# Antibody Fv design against a bacterial DUF4404 domain-containing protein

The target is a DUF4404 domain-containing protein from Bacteria, possibly a single domain of it.

Target sequence: MIQNTIEKIEERLKKAESLTEENKAELINLLSTLKAEIIELSNTHSEHAESITGFTELSAREATRKEKNPELMKLSLEGLAASVEGFETSHPTLVGVVNRICTALSNLGI

Starting Fv, numbered sequentially along each chain: VH: EVQLQQSGPELVKPGASVKVSCKASGYTFTDYDIYWVKQNHGESLEWIAYIDPDIEKPFYNQKFQGKATVTLDKSSSTAFMHLNSLTSEDSAVYYCARDLPYDSFWGQGTLVTVSA VL: QAVVTQESALTTSPGETVTLTCRSSTGAITAALEANWVQEKPDHLFSGLIGVINNRFPGVPARFSGSLTGDKAVLTITGAQTEDEAIYFCALAALSSWVFGGGTKLTVL

This is the structural model for those sequences.
Amino acid sequence: MIQNTIEKIEERLKKAESLTEENKAELINLLSTLKAEIIELSNTHSEHAESITGFTELSAREATRKEKNPELMKLSLEGLAASVEGFETSHPTLVGVVNRICTALSNLGI
Amino acid sequence: EVQLQQSGPELVKPGASVKVSCKASGYTFTDYDIYWVKQNHGESLEWIAYIDPDIEKPFYNQKFQGKATVTLDKSSSTAFMHLNSLTSEDSAVYYCARDLPYDSFWGQGTLVTVSA
Amino acid sequence: QAVVTQESALTTSPGETVTLTCRSSTGAITAALEANWVQEKPDHLFSGLIGVINNRFPGVPARFSGSLTGDKAVLTITGAQTEDEAIYFCALAALSSWVFGGGTKLTVL
């Protein structure tokens, strides 16, 4: 389930005409790291793993949409960043990759 | 103005198949998923599937795998749902909806009646 | 297997504030992303109201708002109107599946 959603995000990014190949490669690499972190997190914090996955999908969709919605883009990135609050000490790699994804997507949409 | 126009009602015999269409207009078709929902006798709703028109990839409720097949045609901005091996339990109103979790607009529904 | 529970019926009056709730049998609703609200008016007229992160859909009156309180999703109608008489469904995402609640019949008298 989480795996299917990450694959959907990757396919959406690869097809996005508004992205440079450099931006696509960066985001796909970050998603690969995120996938590993989320799968591990799902063993102990399944609802948080689903929340992080959902906000990542929403953020990627809004960043690649042809008809932009800036307010929803902002809210989705804030939700993604908030979804890893409290994991800074126990899951530093997860928090780091989420923050890098938020930055990369923000630079594309805004 | 966003519109989802569904094909008309179907009256069919058990064992037959039907194909329901959902023509989208008023928005960029590839920006939004299309969801298919079953309403059982005017009561409960069940999610059947969704399809991402940009990557052309369907995702199914396990309950409906083998029963339903969703496809699309980007050039006509139309989504399709095929129901096979129909029984009386498949008699329902079927809806398409744009992007159920985000900015949903619903079609008018397609009544499917399976009668011997 | 998730079961989504809603009040079966509520009655209110014009101008009143009414709240509808939505609970999952499998645990807390931890993010507004997972709760969506849909209105069914007579003759199977379905309209989305509230989506991910409590986003109000275009054309939906400001009197409708979504929130997450404790372990439940809440739809609030502030200043209900007679035209708000309808059935309200919540829909939750669970493990990439979507589950609808049984719907709440709202009567406005």

All structures and binding effects described here are computed, and none has been measured.

## Step 1: VH Asp54 to Leu

VH Asp54, in CDR-H2, makes a backbone hydrogen bond to target Lys15. With Leu in its place, predicted affinity rises sharply, and the edit is kept. The leucine packs against target Arg12 and Lys15, whose long aliphatic stems probably suit a nonpolar partner. Nearby, VH Tyr50 gains a hydrogen bond to target Lys8 and VH Asp52 a salt bridge to target Arg61, so a shift in the fit may contribute.

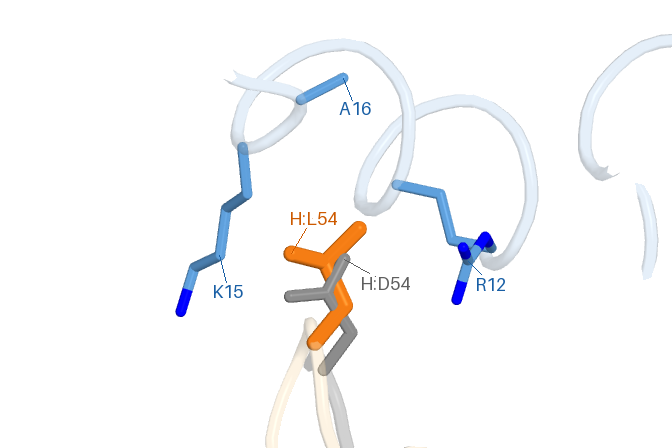
VH Asp54 to Leu beside target Arg12, Lys15 and Ala16, with the old side chain gray, the new one orange and the target blue. Throughout, dashed lines are the polar contacts of just the one model drawn; only those that persist from model to model count as bonds in the text.

## Step 2: VH Asp33 to Arg, VL Leu33 to Phe

VH Asp33 in CDR-H1 forms salt bridges with target Lys8 and Arg61, while VL Leu33 in CDR-L1 rests on target Gly54 and Phe55. The pair is computed to be strongly unfavorable and is dropped. No reliable complex emerges. Placing a positive charge among basic residues is a plausible cause, though the bulkier Phe could also interfere.

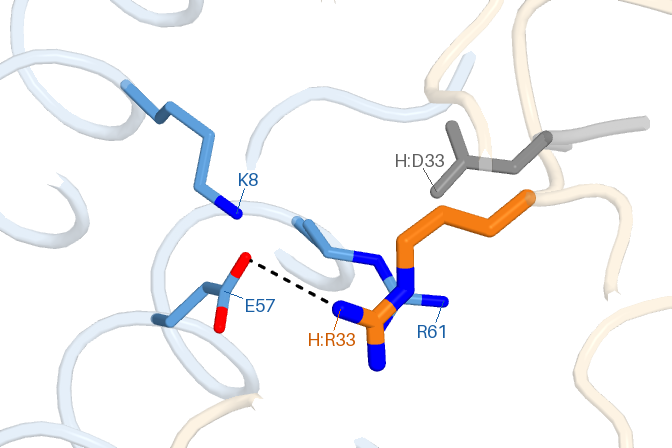
VH Asp33 to Arg, with target Lys8, Glu57 and Arg61.

## Step 3: VH Asp31 to Ile

VH Asp31 in CDR-H1 lies against target Arg65 and Lys66. It hydrogen-bonds to the backbone of target Lys66 and Glu67, and through its own backbone to Arg65. Computed binding goes down steeply with Ile, so Asp stays. The model no longer places the Fv with confidence, probably because a nonpolar side chain cannot accept hydrogen bonds from this target loop.

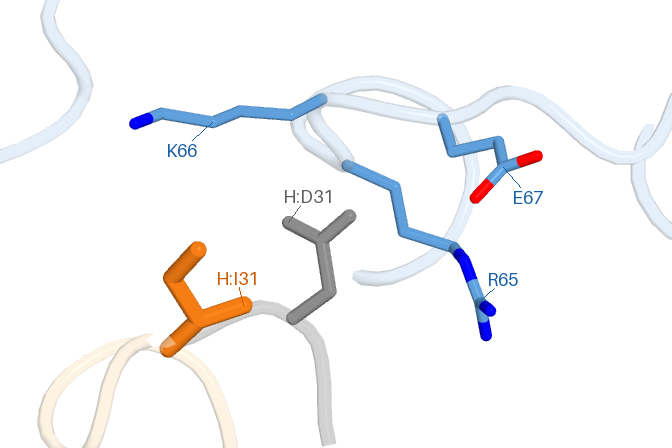
VH Asp31 to Ile, with target Arg65, Lys66 and Glu67.

## Step 4: VH Tyr50 to Asp, VH Asp99 to Ser

VH Tyr50 in CDR-H2 hydrogen-bonds to target Lys8, and VH Asp99 in CDR-H3 pairs with target Arg61 and Arg65. These edits are predicted to be harmless but no better than the best design so far, and are not kept. Neither new residue holds a steady contact, which suggests that the original interactions are dispensable, although opposing effects could cancel.

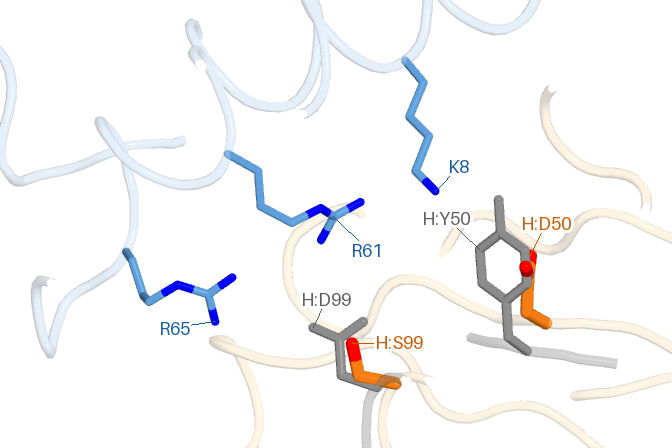
VH Tyr50 to Asp and VH Asp99 to Ser, with target Lys8, Arg61 and Arg65.

## Step 5: VH Tyr102 to Arg, VL Ala32 to Gly

VH Tyr102 in CDR-H3 packs against target Leu58, Arg61 and Leu72, whereas VL Ala32 in CDR-L1 has no stable contact. Together the edits are expected to enhance affinity, and both go forward. VH Arg102 still lies against target Arg61 and Leu72, but brings its charge close to Arg61 and Arg65, so its contacts do not explain the gain. VL Gly32 makes no lasting contact either, yet may let its loop settle, since VL Ala31 now meets target Phe55. Neither edit can be credited alone.

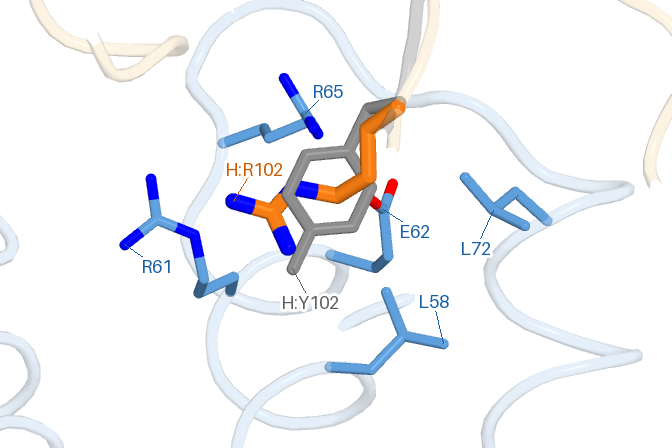
VH Tyr102 to Arg, with target Leu58, Arg61, Glu62, Arg65 and Leu72.

## Step 6: VH Asp31 to Ser, VL Ser96 to Asp

VH Asp31 grips the target's Arg65–Glu67 loop, and VL Ser96 in CDR-L3 only grazes target Met1. Predicted affinity falls, and the pair is set aside. VH Ser31 retains the backbone bond to target Arg65 but loses the bonds to Lys66 and Glu67, while VL Asp96 merely brushes the target's N-terminus. The looser hold on the loop is the likelier cause.

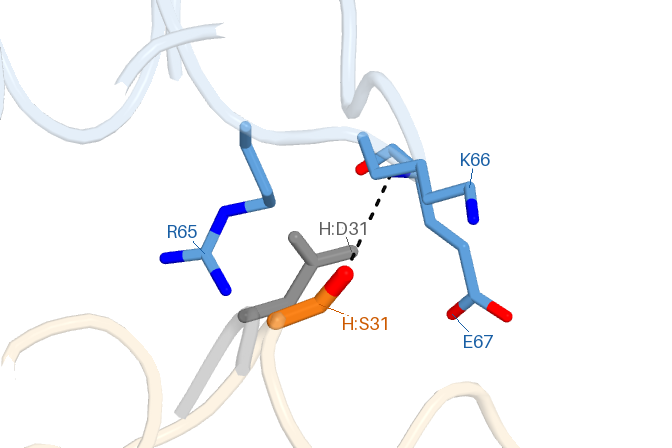
VH Asp31 to Ser, with target Arg65, Lys66 and Glu67.

## Step 7: VH Phe59 to Gly

VH Phe59 in CDR-H2 leans on target Lys8. Removing its side chain leaves computed binding about level, and the best design so far stands. Gly makes no steady contact, so the ring's packing on this lysine appears to add little.

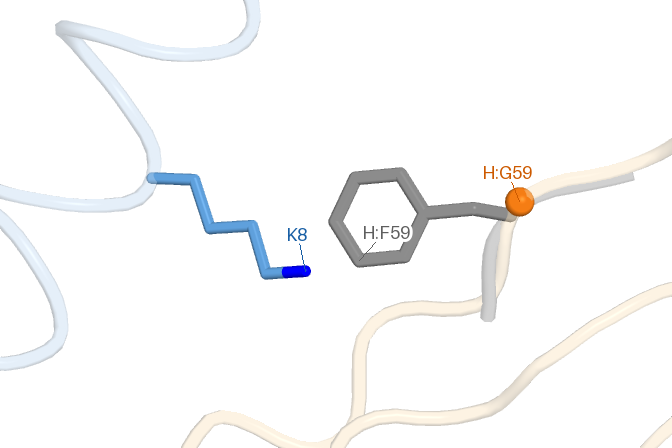
VH Phe59 to Gly, with target Lys8.

## Step 8: VL Ile53 to Leu, VL Asn55 to Leu

In CDR-L2, VL Ile53 sits on target Phe55, Leu58 and Leu75, and VL Asn55 just reaches target Leu72. The combination is predicted to be helpful and becomes the best design so far. VL Leu53 keeps the same partners, VL Leu55 packs on target Leu75, and VL Val52 gains contact with target Leu72. Fuller coverage of this hydrophobic helical surface probably accounts for the gain, though the edits are not tested separately.

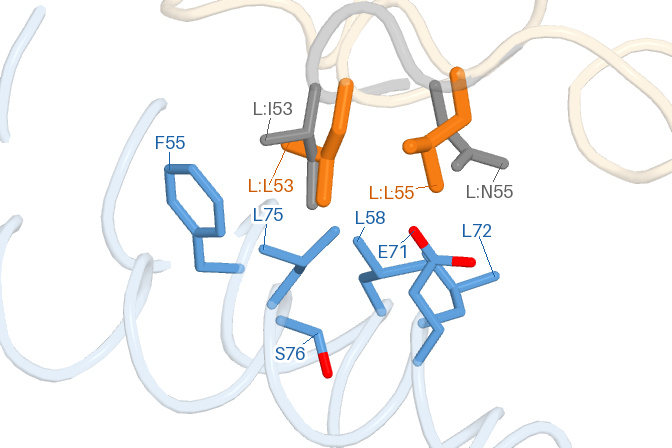
VL Ile53 to Leu and VL Asn55 to Leu, with target Phe55, Leu58, Leu72 and Leu75 among the residues drawn.

## Step 9: VL Leu95 to Met

VL Leu95 in CDR-L3 touches target Met1 and Thr53. The edit is computed to be neutral and is not adopted. The methionine keeps the contact with target Met1 and gives up Thr53, suggesting some latitude in the shape of this nonpolar side chain.

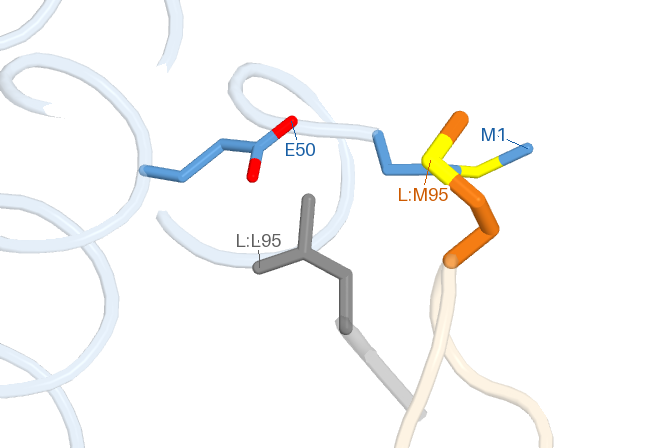
VL Leu95 to Met near target Met1 and Glu50, with the old binder laid onto the new pose.

## Step 10: VH Tyr32 to Phe, VH Lys57 to Leu

VH Tyr32 in CDR-H1 packs against target Arg65, and VH Lys57 in CDR-H2 forms a salt bridge with target Glu11. The pair is expected to reduce affinity, so both original residues remain. VH Phe32 preserves the packing, but VH Leu57 loses hold of the target, and the backbone bond from VH Asp31 to target Arg65 disappears. Either lost polar interaction could be responsible.

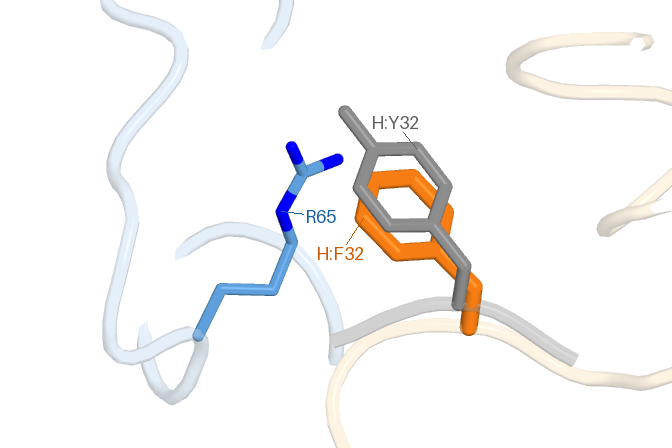
VH Tyr32 to Phe, with target Arg65.

## Step 11: VH Asp31 to Thr, VH Asp99 to Phe

VH Asp31 bonds to the target's Arg65–Glu67 loop, while VH Asp99 by now only skims target Arg61 and Arg65. Predicted affinity falls sharply, and neither edit is kept. The binding mode is too uncertain to read contacts from. Losing VH Asp31 could suffice, as in step 3, but a large ring at VH position 99 may add crowding that Ser does not.

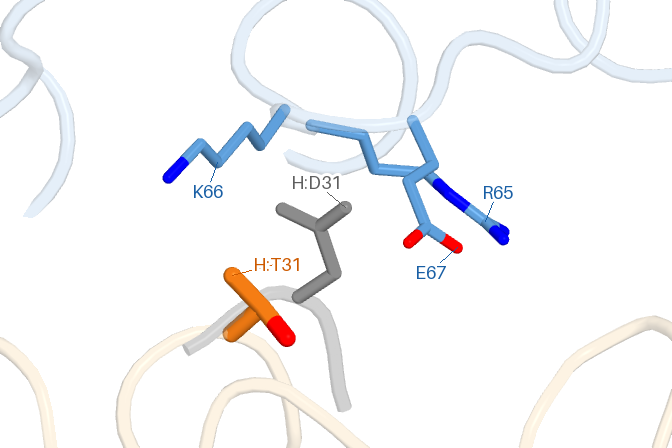
VH Asp31 to Thr, with target Arg65, Lys66 and Glu67.

## Step 12: VH Thr28 to Asn, VH Asp31 to Asn

VH Thr28 in CDR-H1 packs on target Lys66 and Glu67 and hydrogen-bonds to Glu67, beside VH Asp31 on the same loop. The double edit is predicted to be very harmful and is discarded. VH Asn28 scarcely reaches target Lys66, and VH Asn31 keeps only the backbone bond to target Arg65. Asn resembles Asp in shape, so the carboxylate itself may matter, although the loss of VH Thr28 clouds that inference.

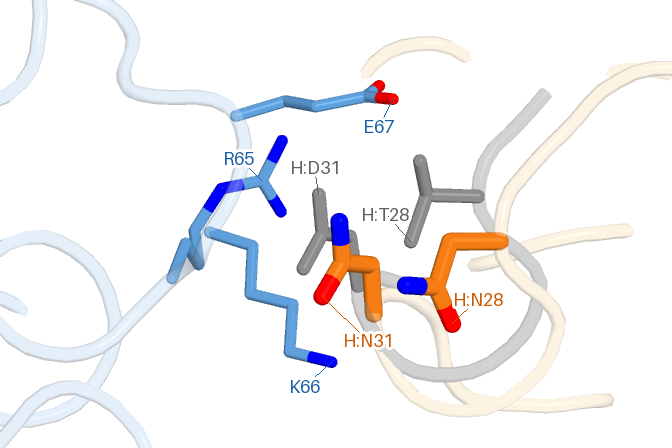
VH Thr28 to Asn and VH Asp31 to Asn, with target Arg65, Lys66 and Glu67.

## Step 13: VH Asp31 to Ile, VH Tyr32 to Asp

VH Asp31 holds the backbone of the target's Arg65–Glu67 loop, and VH Tyr32 lies against target Arg65. Computed binding goes down a long way, leaving the best design so far unchanged. VH Asp32 does form a salt bridge with target Arg65, but VH Ile31 makes only glancing contacts and VH Thr28 loses its bond to target Glu67. A charge pair next door apparently cannot replace the hydrogen bonds to the loop.

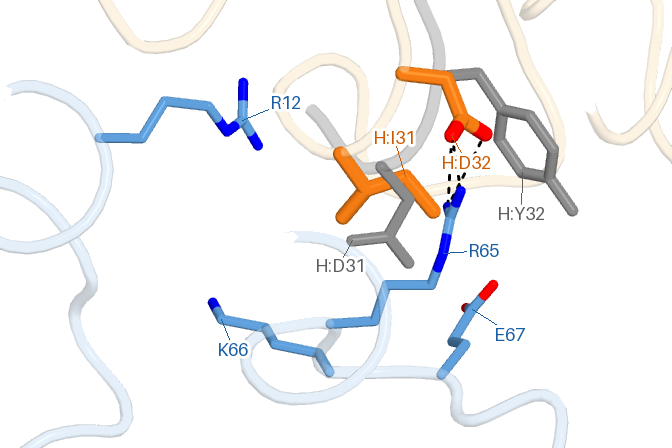
VH Asp31 to Ile and VH Tyr32 to Asp, with target Arg12, Arg65, Lys66 and Glu67.

## Step 14: VH Leu54 to Glu

VH Leu54 packs against target Arg12 and Lys15. Glu is computed to be unfavorable here, and Leu stays. The glutamate touches Arg12 but loses Lys15, and forms no salt bridge with either. Despite the basic neighbors, nonpolar packing seems to count for more than opposite charge.

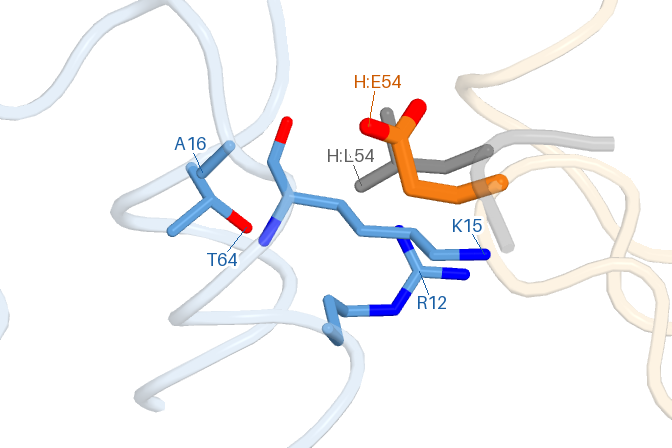
VH Leu54 to Glu, with target Arg12, Lys15, Ala16 and Thr64.

## Step 15: VH Leu54 to Asp, VL Leu33 to Val

VH Leu54 covers target Arg12 and Lys15, and VL Leu33 covers target Gly54 and Phe55. These edits are expected to reduce affinity greatly and are not carried forward. VH Asp54 makes only faint contact, and the shorter VL Val33 no longer reliably reaches the target. Undoing step 1 could explain much of the drop, so the cost of Val is uncertain.

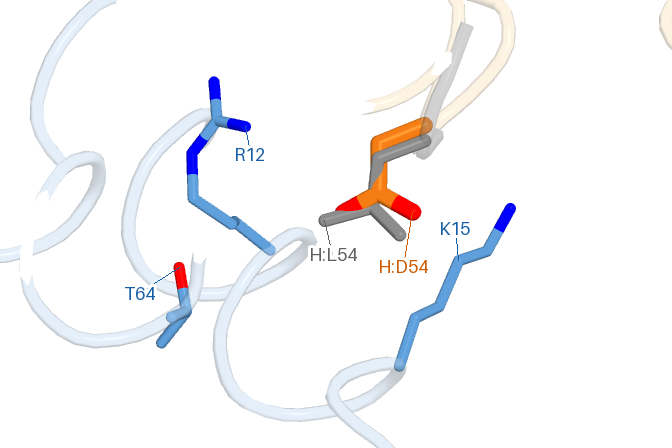
VH Leu54 to Asp, with target Arg12, Lys15 and Thr64.

## Step 16: VH Thr30 to Asp, VL Leu53 to Trp

VH Thr30 in CDR-H1 lightly touches target Lys66, and VL Leu53 sits on target Phe55, Leu58 and Leu75. Predicted affinity falls, so the pair is dropped. VH Asp30 gains a salt bridge with target Lys66, and VL Trp53 keeps the hydrophobic partners while adding target Ser76. However, VH Arg102 loses target Leu72 and VL Val52 loses target Leu58. The large indole may push its neighbors away, but an effect of VH Asp30 cannot be excluded.

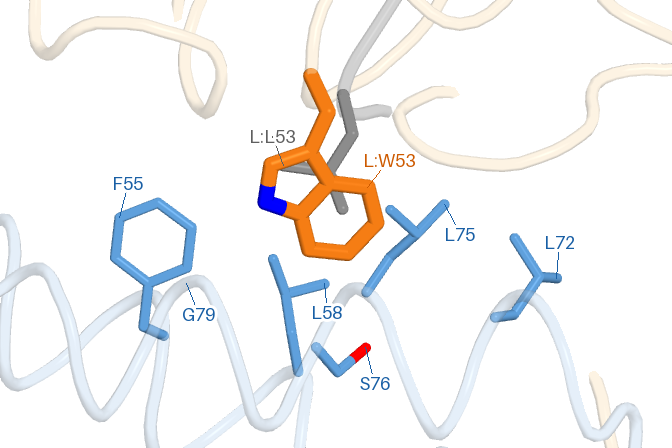
VL Leu53 to Trp, with target Phe55, Leu58, Leu72, Leu75, Ser76 and Gly79.

## The best design

The best design overall comes from step 8. It carries VH Asp54 to Leu, VH Tyr102 to Arg, VL Ala32 to Gly, VL Ile53 to Leu and VL Asn55 to Leu. Its predicted affinity is far above that of the starting Fv, and its interface is modelled with confidence.

Final Fv: VH: EVQLQQSGPELVKPGASVKVSCKASGYTFTDYDIYWVKQNHGESLEWIAYIDPLIEKPFYNQKFQGKATVTLDKSSSTAFMHLNSLTSEDSAVYYCARDLPRDSFWGQGTLVTVSA VL: QAVVTQESALTTSPGETVTLTCRSSTGAITAGLEANWVQEKPDHLFSGLIGVLNLRFPGVPARFSGSLTGDKAVLTITGAQTEDEAIYFCALAALSSWVFGGGTKLTVL

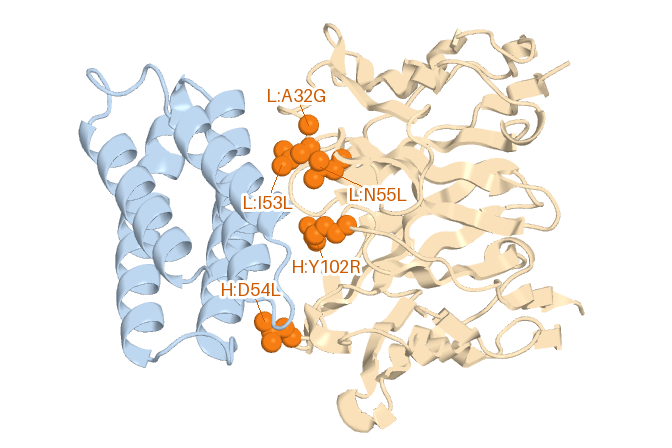
The whole final complex, with the target pale blue, the Fv pale orange and the side chains that differ from the start as orange spheres.

## What this target wants from a binder

At the target's Arg65–Glu67 loop, the predictions favor VH Asp31 bonding to the backbone, with VH Thr28 and Tyr32 alongside. Every design that replaces this aspartate fares worse, though only Ile is tested alone. At target Arg12 and Lys15, they favor a nonpolar side chain, with Leu ahead of both Asp and Glu at VH position 54.

On the hydrophobic patch of target Phe55, Leu58, Leu72 and Leu75, they favor medium-sized aliphatic residues, namely Leu at VL positions 33, 53 and 55. VH Arg102 and VL Gly32 are supported only as a pair. Paired edits also suggest keeping VH Asp33 opposite target Arg61 and VH Lys57 opposite target Glu11. VH Tyr50, VH Phe59, VH Asp99 and VL Leu95 appear more tolerant, at least of smaller or similar side chains.

The predictions argue against disturbing the hydrogen bonds to the loop and, more tentatively, against large aromatics on the hydrophobic patch. They also caution against adding an acid simply because a basic target residue is near, since even the designs whose added acid forms a salt bridge are computed to bind less well.